Q: Which surface of the target does this binder cover?

A: The target is a cytidylate kinase family protein from a Candidatus Aenigmatarchaeota archaeon. The binder, a 64-residue miniprotein, covers a patch near its C-terminus made of a strand, a helix and the neighbouring loops. The structures and outcomes described here all come from a prediction model, with no binding measurements behind them.

Q: The target sequence is: MAKNVIVISGPAGVGKSTLAMMISKKYKTKFYTGSEFFKEIARGLGYNPVGKDWWDTKEGLRFLRERGGNPEIDREVDKIMIRKVNEGNAVVTSWTLPYLGVDGVKIFITASPEERARRISRRDRIPFGKAMKIIKERDGENEELYKKIYGFDIGKDLKAFDFVLNTDRMSAKEVMNAVVEFIETKKIRE

The starting binder sequence is: MKKTTYELESPVPGVKLFVIILPGGMADYVATYGDDIIASIKRPAEERESKAFVKFVAKYAPKF

How do they meet?

A: The binder's fourth strand pairs with the target, with binder Ile38, Ser40 and Lys42 making backbone hydrogen bonds to target Asn166, Val164 and Asp162, respectively. The binder's first helix lies against the target's helix. All the target residues discussed are numbered 158 or higher, and lower numbers belong to the binder. Each mutant is made from the best design so far and compared with it.

Q: What does Arg48→Lys do in the binder's helix?

A: It is predicted to be neutral and is not kept. Arg48 rests against target Arg189, putting two positive charges close together. Lysine gives up that packing but remains a like charge nearby, so any repulsion probably persists.

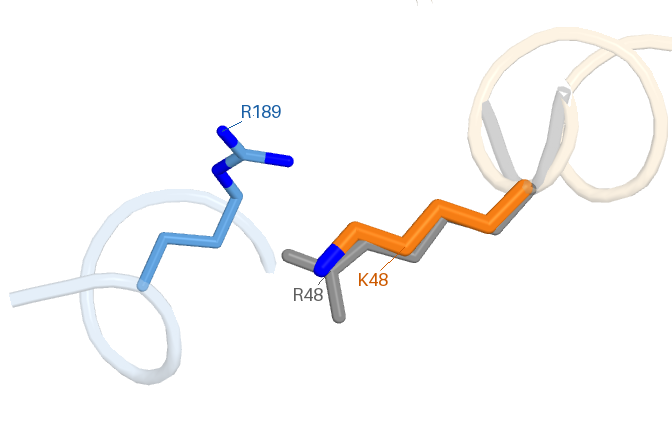
Arg48→Lys beside target Arg189, with the old side chain in gray, the new one in orange and the target in blue. Here and below, any dashes link polar atoms that lie close in one sampled model; the text follows the consensus of the predictions, so the two can differ.

Q: What about Tyr60→Leu in the helix, together with Phe64→Leu at the binder's tail?

A: This mutant scores far below the starting design. Tyr60 sits against target Ala178 and hydrogen-bonds to Glu181, whereas leucine only grazes Leu165, Met170 and Ala178. Position 64 has just a slight contact with Arg169 either way. That makes the lost tyrosine the likelier cause, although the two mutations are not separated.

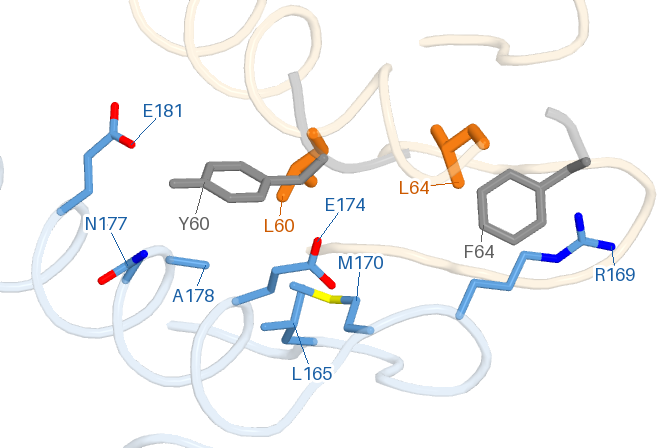
Tyr60→Leu and Phe64→Leu, with target residues including Leu165, Arg169, Met170, Ala178 and Glu181.

Q: And Phe56→Leu, in the same helix?

A: That is a large predicted loss. The Phe56 ring fits against target Phe163 and Ala178, spanning the target's strand and helix. Leucine makes only glancing contact with Phe163 and Glu181, and a new contact between binder Phe64 and Arg169 does not compensate. The site seems to need the ring's size and shape as well as its hydrophobicity.

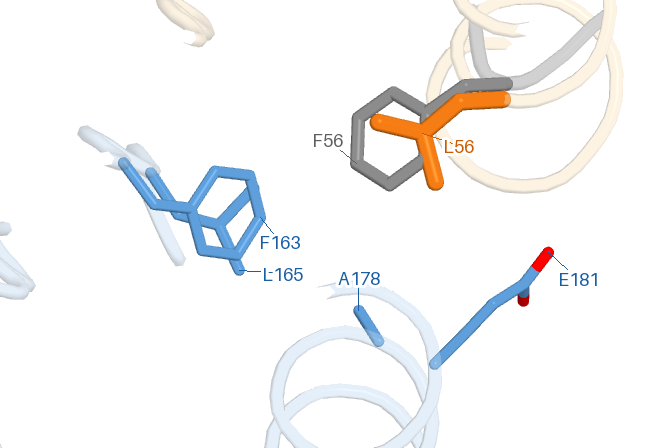
Phe56→Leu among target Phe163, Leu165, Ala178 and Glu181.

Q: How does Ile38→Val in the pairing strand fare alongside Phe56→Ser?

A: The pair is far inferior by the score. Val38 keeps the backbone bond to target Asn166 but loses the packing against it. Ser56 has no lasting target contact, and binder Arg43 no longer leans on Arg189. Given the leucine result, removing the ring at 56 could explain much of this, but valine's share is unknown.

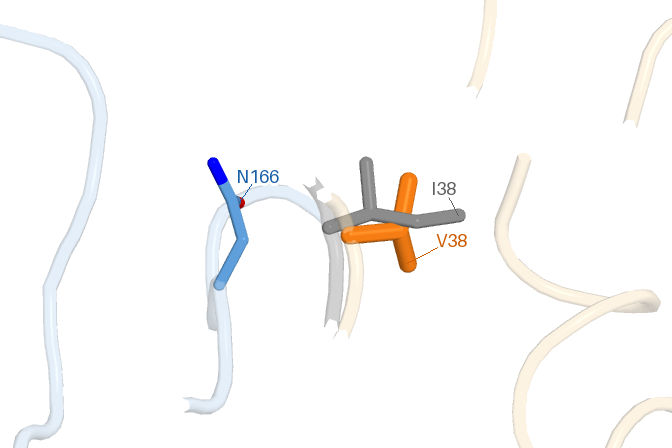
Ile38→Val next to target Asn166.

Q: What happens with Ser40→Tyr, further along that strand?

A: It is predicted to be deleterious. Tyrosine preserves serine's backbone bond and packing with target Val164 and also reaches Leu158. Elsewhere, binder Arg43 gains contact with Lys186, and Phe64 with Arg169. These contacts do not explain the loss, which shows that touching more of the target need not improve a design.

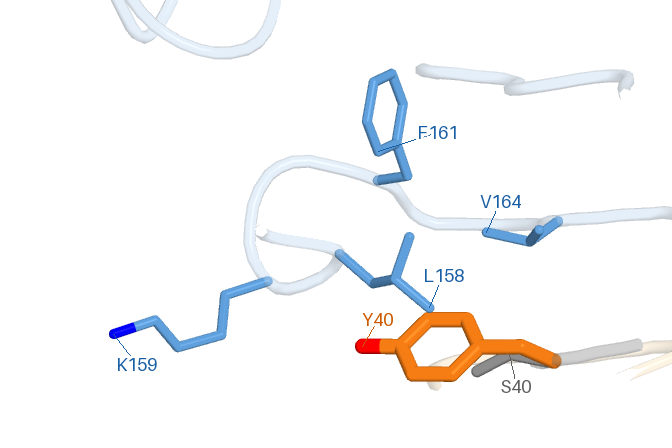
Ser40→Tyr with target Leu158, Lys159, Phe161 and Val164.

Q: And Glu49→Thr, in the helix?

A: By the model, this mutant is less likely to bind. Glu49 forms a salt bridge with target Arg189, while the short, uncharged threonine makes no consistent contact. Binder Phe64 gains packing with Arg169, but the lost charge pair appears to matter more.

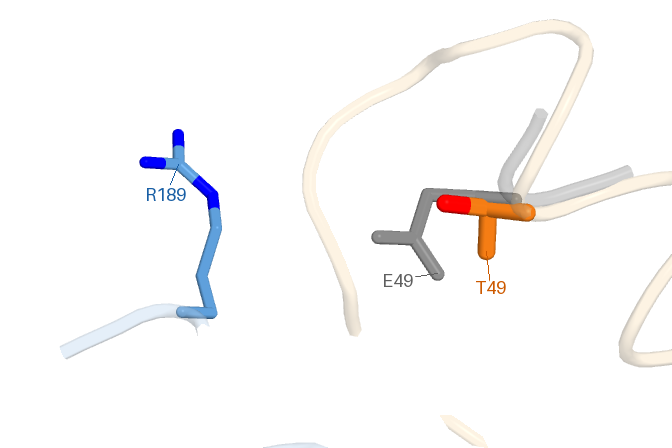
Glu49→Thr near target Arg189.

Q: What is the effect of Lys59→Val, later in the helix?

A: It scores level with the starting design, which remains the best design so far. Valine loses lysine's salt bridge to target Glu181, and Tyr60's hydrogen bond to that residue goes too. Meanwhile, binder Phe64 settles against Asn166 and Arg169. Either the bonds to Glu181 contribute little or the new contacts offset them.

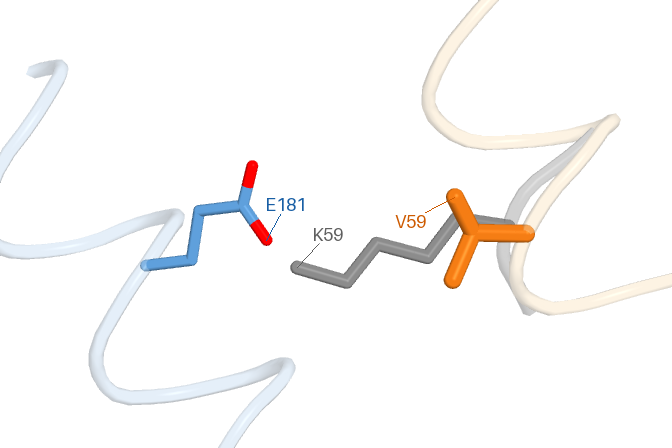
Lys59→Val near target Glu181.

Q: How about Ile41→Ala in the strand with Glu49→Asp in the helix?

A: Together they give a predicted gain, and both are carried forward. Alanine still contacts target Phe163 and Phe182, as isoleucine does, while aspartate keeps the Arg189 salt bridge and adds packing there. Binder Lys42 now touches Phe161 and hydrogen-bonds to its backbone, and Pro44 meets Arg189. Binder Arg43 moves away from the like-charged Arg189, and Ser40 loses its packing with Val164. The shorter side chains may let the binder seat more comfortably, but neither mutation can be credited alone.

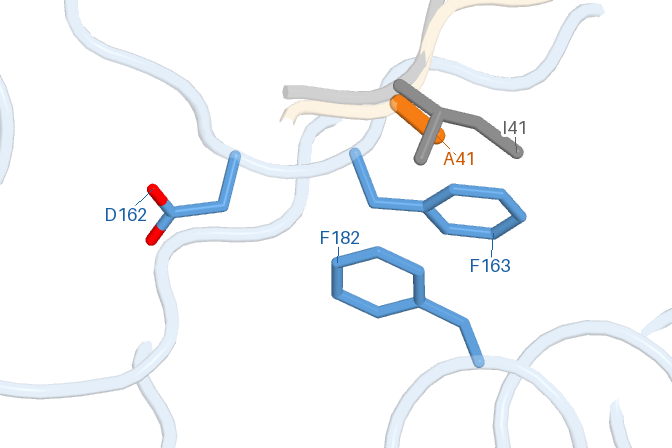
Ile41→Ala with target Asp162, Phe163 and Phe182.

Q: On that design, what does Phe64→Trp do at the tail?

A: It is superior by the score and joins the best design so far. Phenylalanine here lies against target Arg169 alone, whereas tryptophan covers Asn166, Asp168 and Arg169. Its broader ring plausibly offers this polar patch more surface to rest against. The gain comes even though binder Lys42 loses its packing with Phe161.

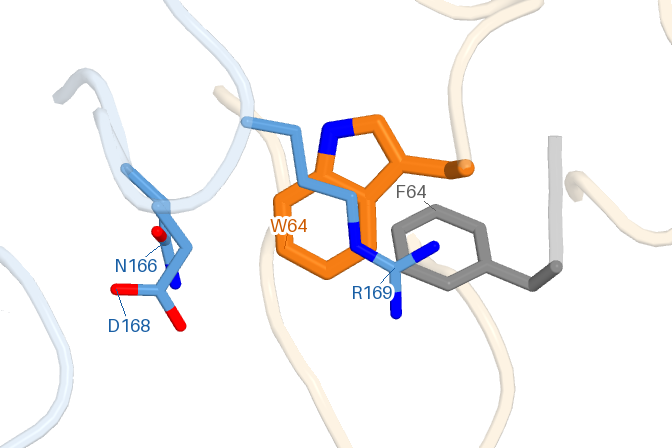
Phe64→Trp with target Asn166, Asp168 and Arg169.

Q: And Lys42→Met, in the pairing strand?

A: The mutant scores below the best design so far. Methionine retains the backbone pairing and packing with target Asp162, but loses lysine's hydrogen bonds to the backbone of Lys159 and Phe161. The two side chains are similar in length, so the likely difference is lysine's amino group, which can donate hydrogen bonds to the loop's carbonyl oxygens.

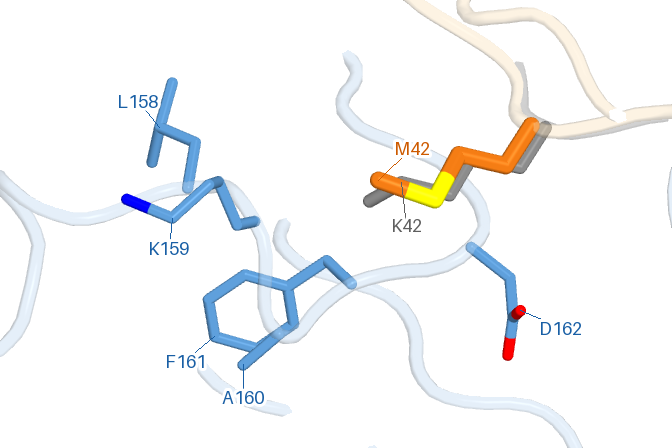
Lys42→Met beside target residues Leu158 through Asp162.

Q: What comes of combining Ala41→Glu and Lys42→Val?

A: The combination is predicted to be strongly deleterious. The model cannot place this binder reliably, so there are no new contacts to interpret. Judging from the earlier pose, glutamate would put a charge against target Phe163 and Phe182, and valine could not make lysine's bonds to the loop. Either or both could be responsible.

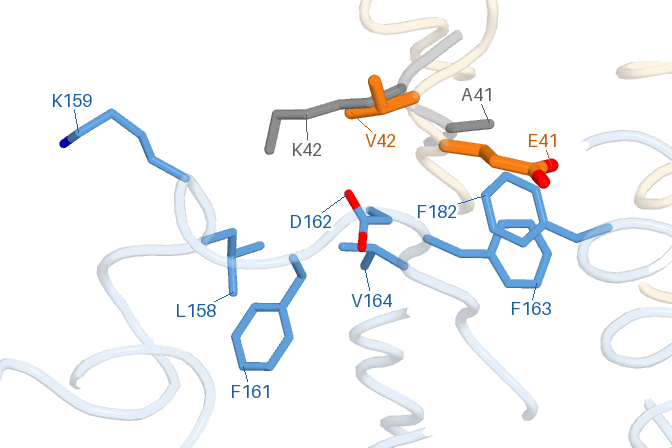
Ala41→Glu and Lys42→Val laid onto the earlier design's pose, with target residues including Lys159, Phe161, Phe163 and Phe182.

Q: What about Ala61→Leu, in the loop after the binder's helix?

A: This one is predicted to be beneficial and is kept. Alanine has no stable target contact, while leucine just reaches the hydrophobic Leu165. Binder Ile38 also gains packing with Asn166, and Tyr60 with Asn177 and Glu181, though Lys63 loses its packing with Arg169. Since leucine's own contact is so light, it may help partly by positioning its neighbours.

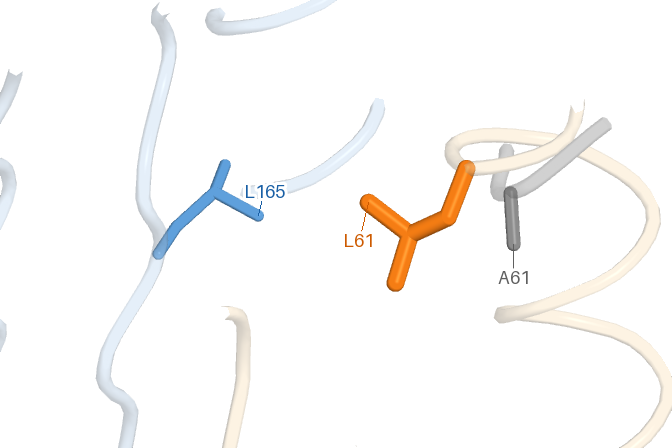
Ala61→Leu near target Leu165.

Q: And Leu61→Asn at that same position?

A: It is a predicted loss, so leucine stays. Asparagine loses the light touch on target Leu165, and Ile38's packing with Asn166 disappears. Asparagine is close to leucine in size but polar, and alanine is nonpolar but small, which suggests that this position benefits from nonpolar bulk.

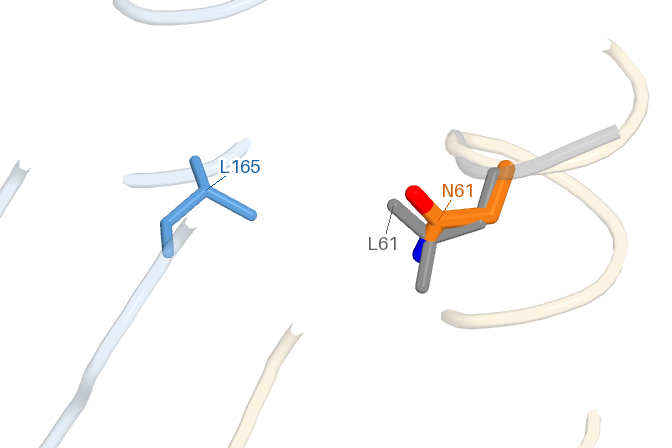
Leu61→Asn near target Leu165.

Q: How does Tyr60→Phe compare?

A: It scores about the same, and tyrosine is retained. Phenylalanine still lies against target Asn177, Ala178 and Glu181, but lacks the Met170 contact and the hydrogen bonds to Glu181 and the Asn177 backbone. The ring therefore seems to matter more than the hydroxyl, which fits the large loss for the mutant containing Leu60.

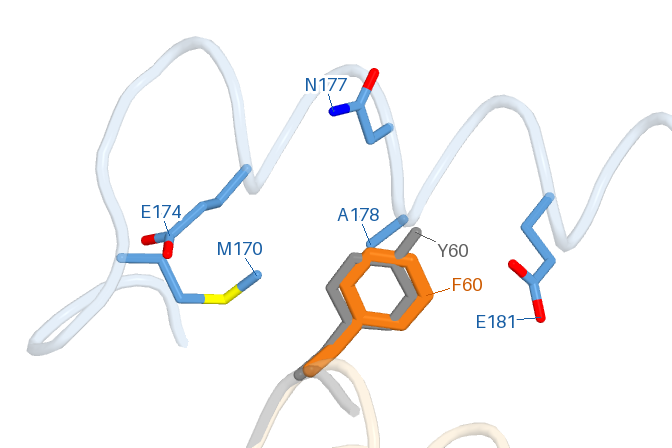
Tyr60→Phe with target Met170, Glu174, Asn177, Ala178 and Glu181.

Q: What does Lys59→Tyr do next door?

A: The prediction is neutral, and the design stays as it is. The salt bridge to target Glu181 goes, and tyrosine finds no persistent contact in its place. With valine also tolerated, this bridge appears dispensable.

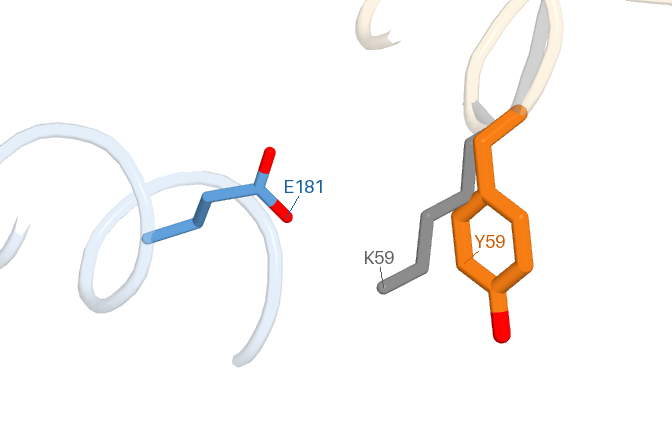
Lys59→Tyr near target Glu181.

Q: What about Phe56→Met in the helix with Lys63→Ile in the tail?

A: That mutant is inferior by the score. Methionine keeps phenylalanine's contact with target Phe163 but loses Ala178. Lys63 brushes Arg169 and Glu174, whereas isoleucine brushes only Arg169, and binder Tyr60 picks up Glu174. Incomplete filling of the site at 56 would fit the earlier results, though the mutation at 63 may contribute.

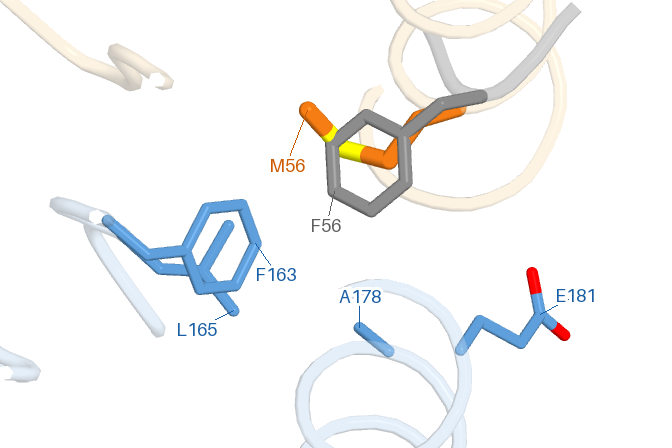
Phe56→Met among target Phe163, Leu165, Ala178 and Glu181.

Q: And Arg48→Asp, in the helix?

A: By the model, it is about as likely to bind as the best design so far, and it is not adopted. Aspartate removes the like charge beside target Arg189, but also loses the packing and forms no salt bridge. With arginine, lysine and aspartate faring alike, charge at this position seems to matter little.

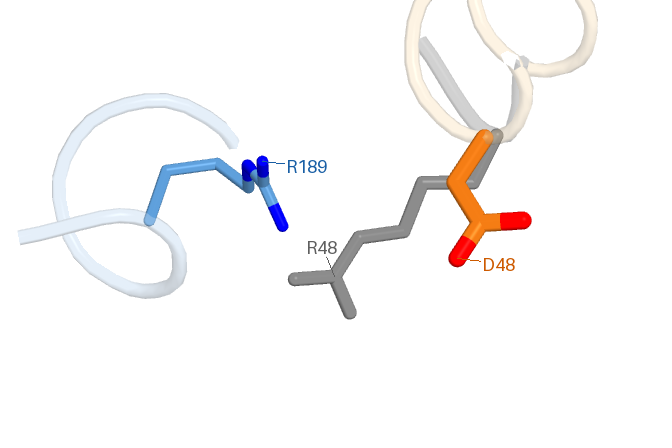
Arg48→Asp with target Arg189.

Q: Which design comes out best overall?

A: The one carrying Ile41→Ala, Glu49→Asp, Ala61→Leu and Phe64→Trp. It scores far above the starting design, and its interface is predicted with confidence.

Its sequence is: MKKTTYELESPVPGVKLFVIILPGGMADYVATYGDDIIASAKRPAEERDSKAFVKFVAKYLPKW

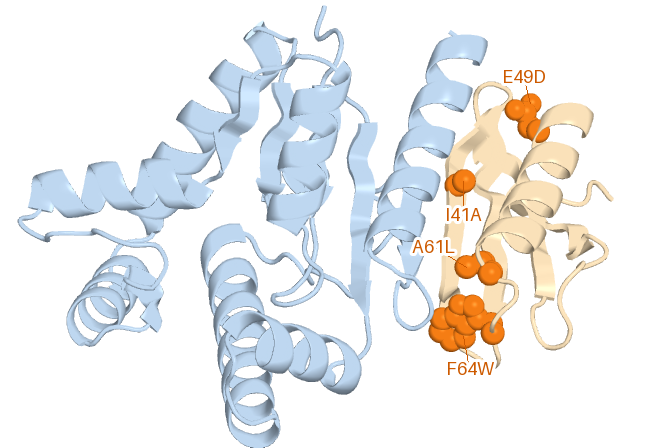
The whole final complex, with the target in pale blue, the binder in pale orange and the side chains that differ from the start as orange spheres.

Q: What does this target want from a binder?

A: The predictions favor a binder strand that pairs through positions 38, 40 and 42 with target Asn166, Val164 and Asp162. Along it, they favor a nonpolar residue at 41 facing Phe163 and Phe182, where alanine suffices, and lysine at 42 to bond with the target loop's backbone. An acidic residue at 49 pairs with Arg189, and the best design combines Asp49 with Ala41.

Aromatic rings appear to carry much of the rest: phenylalanine at 56 across target Phe163 and Ala178, tyrosine or phenylalanine at 60 against the target helix, and tryptophan at 64 over Asn166, Asp168 and Arg169. Leucine is favored at 61, near Leu165, while positions 48 and 59 tolerate the replacements tried.

The predictions disfavor tyrosine at 40, a polar residue such as asparagine at 61, and removal of the amino group at 42, the acid at 49 or the ring at 56. A charge at 41 and loss of the ring at 60 also look best avoided, though that evidence comes only from paired mutations.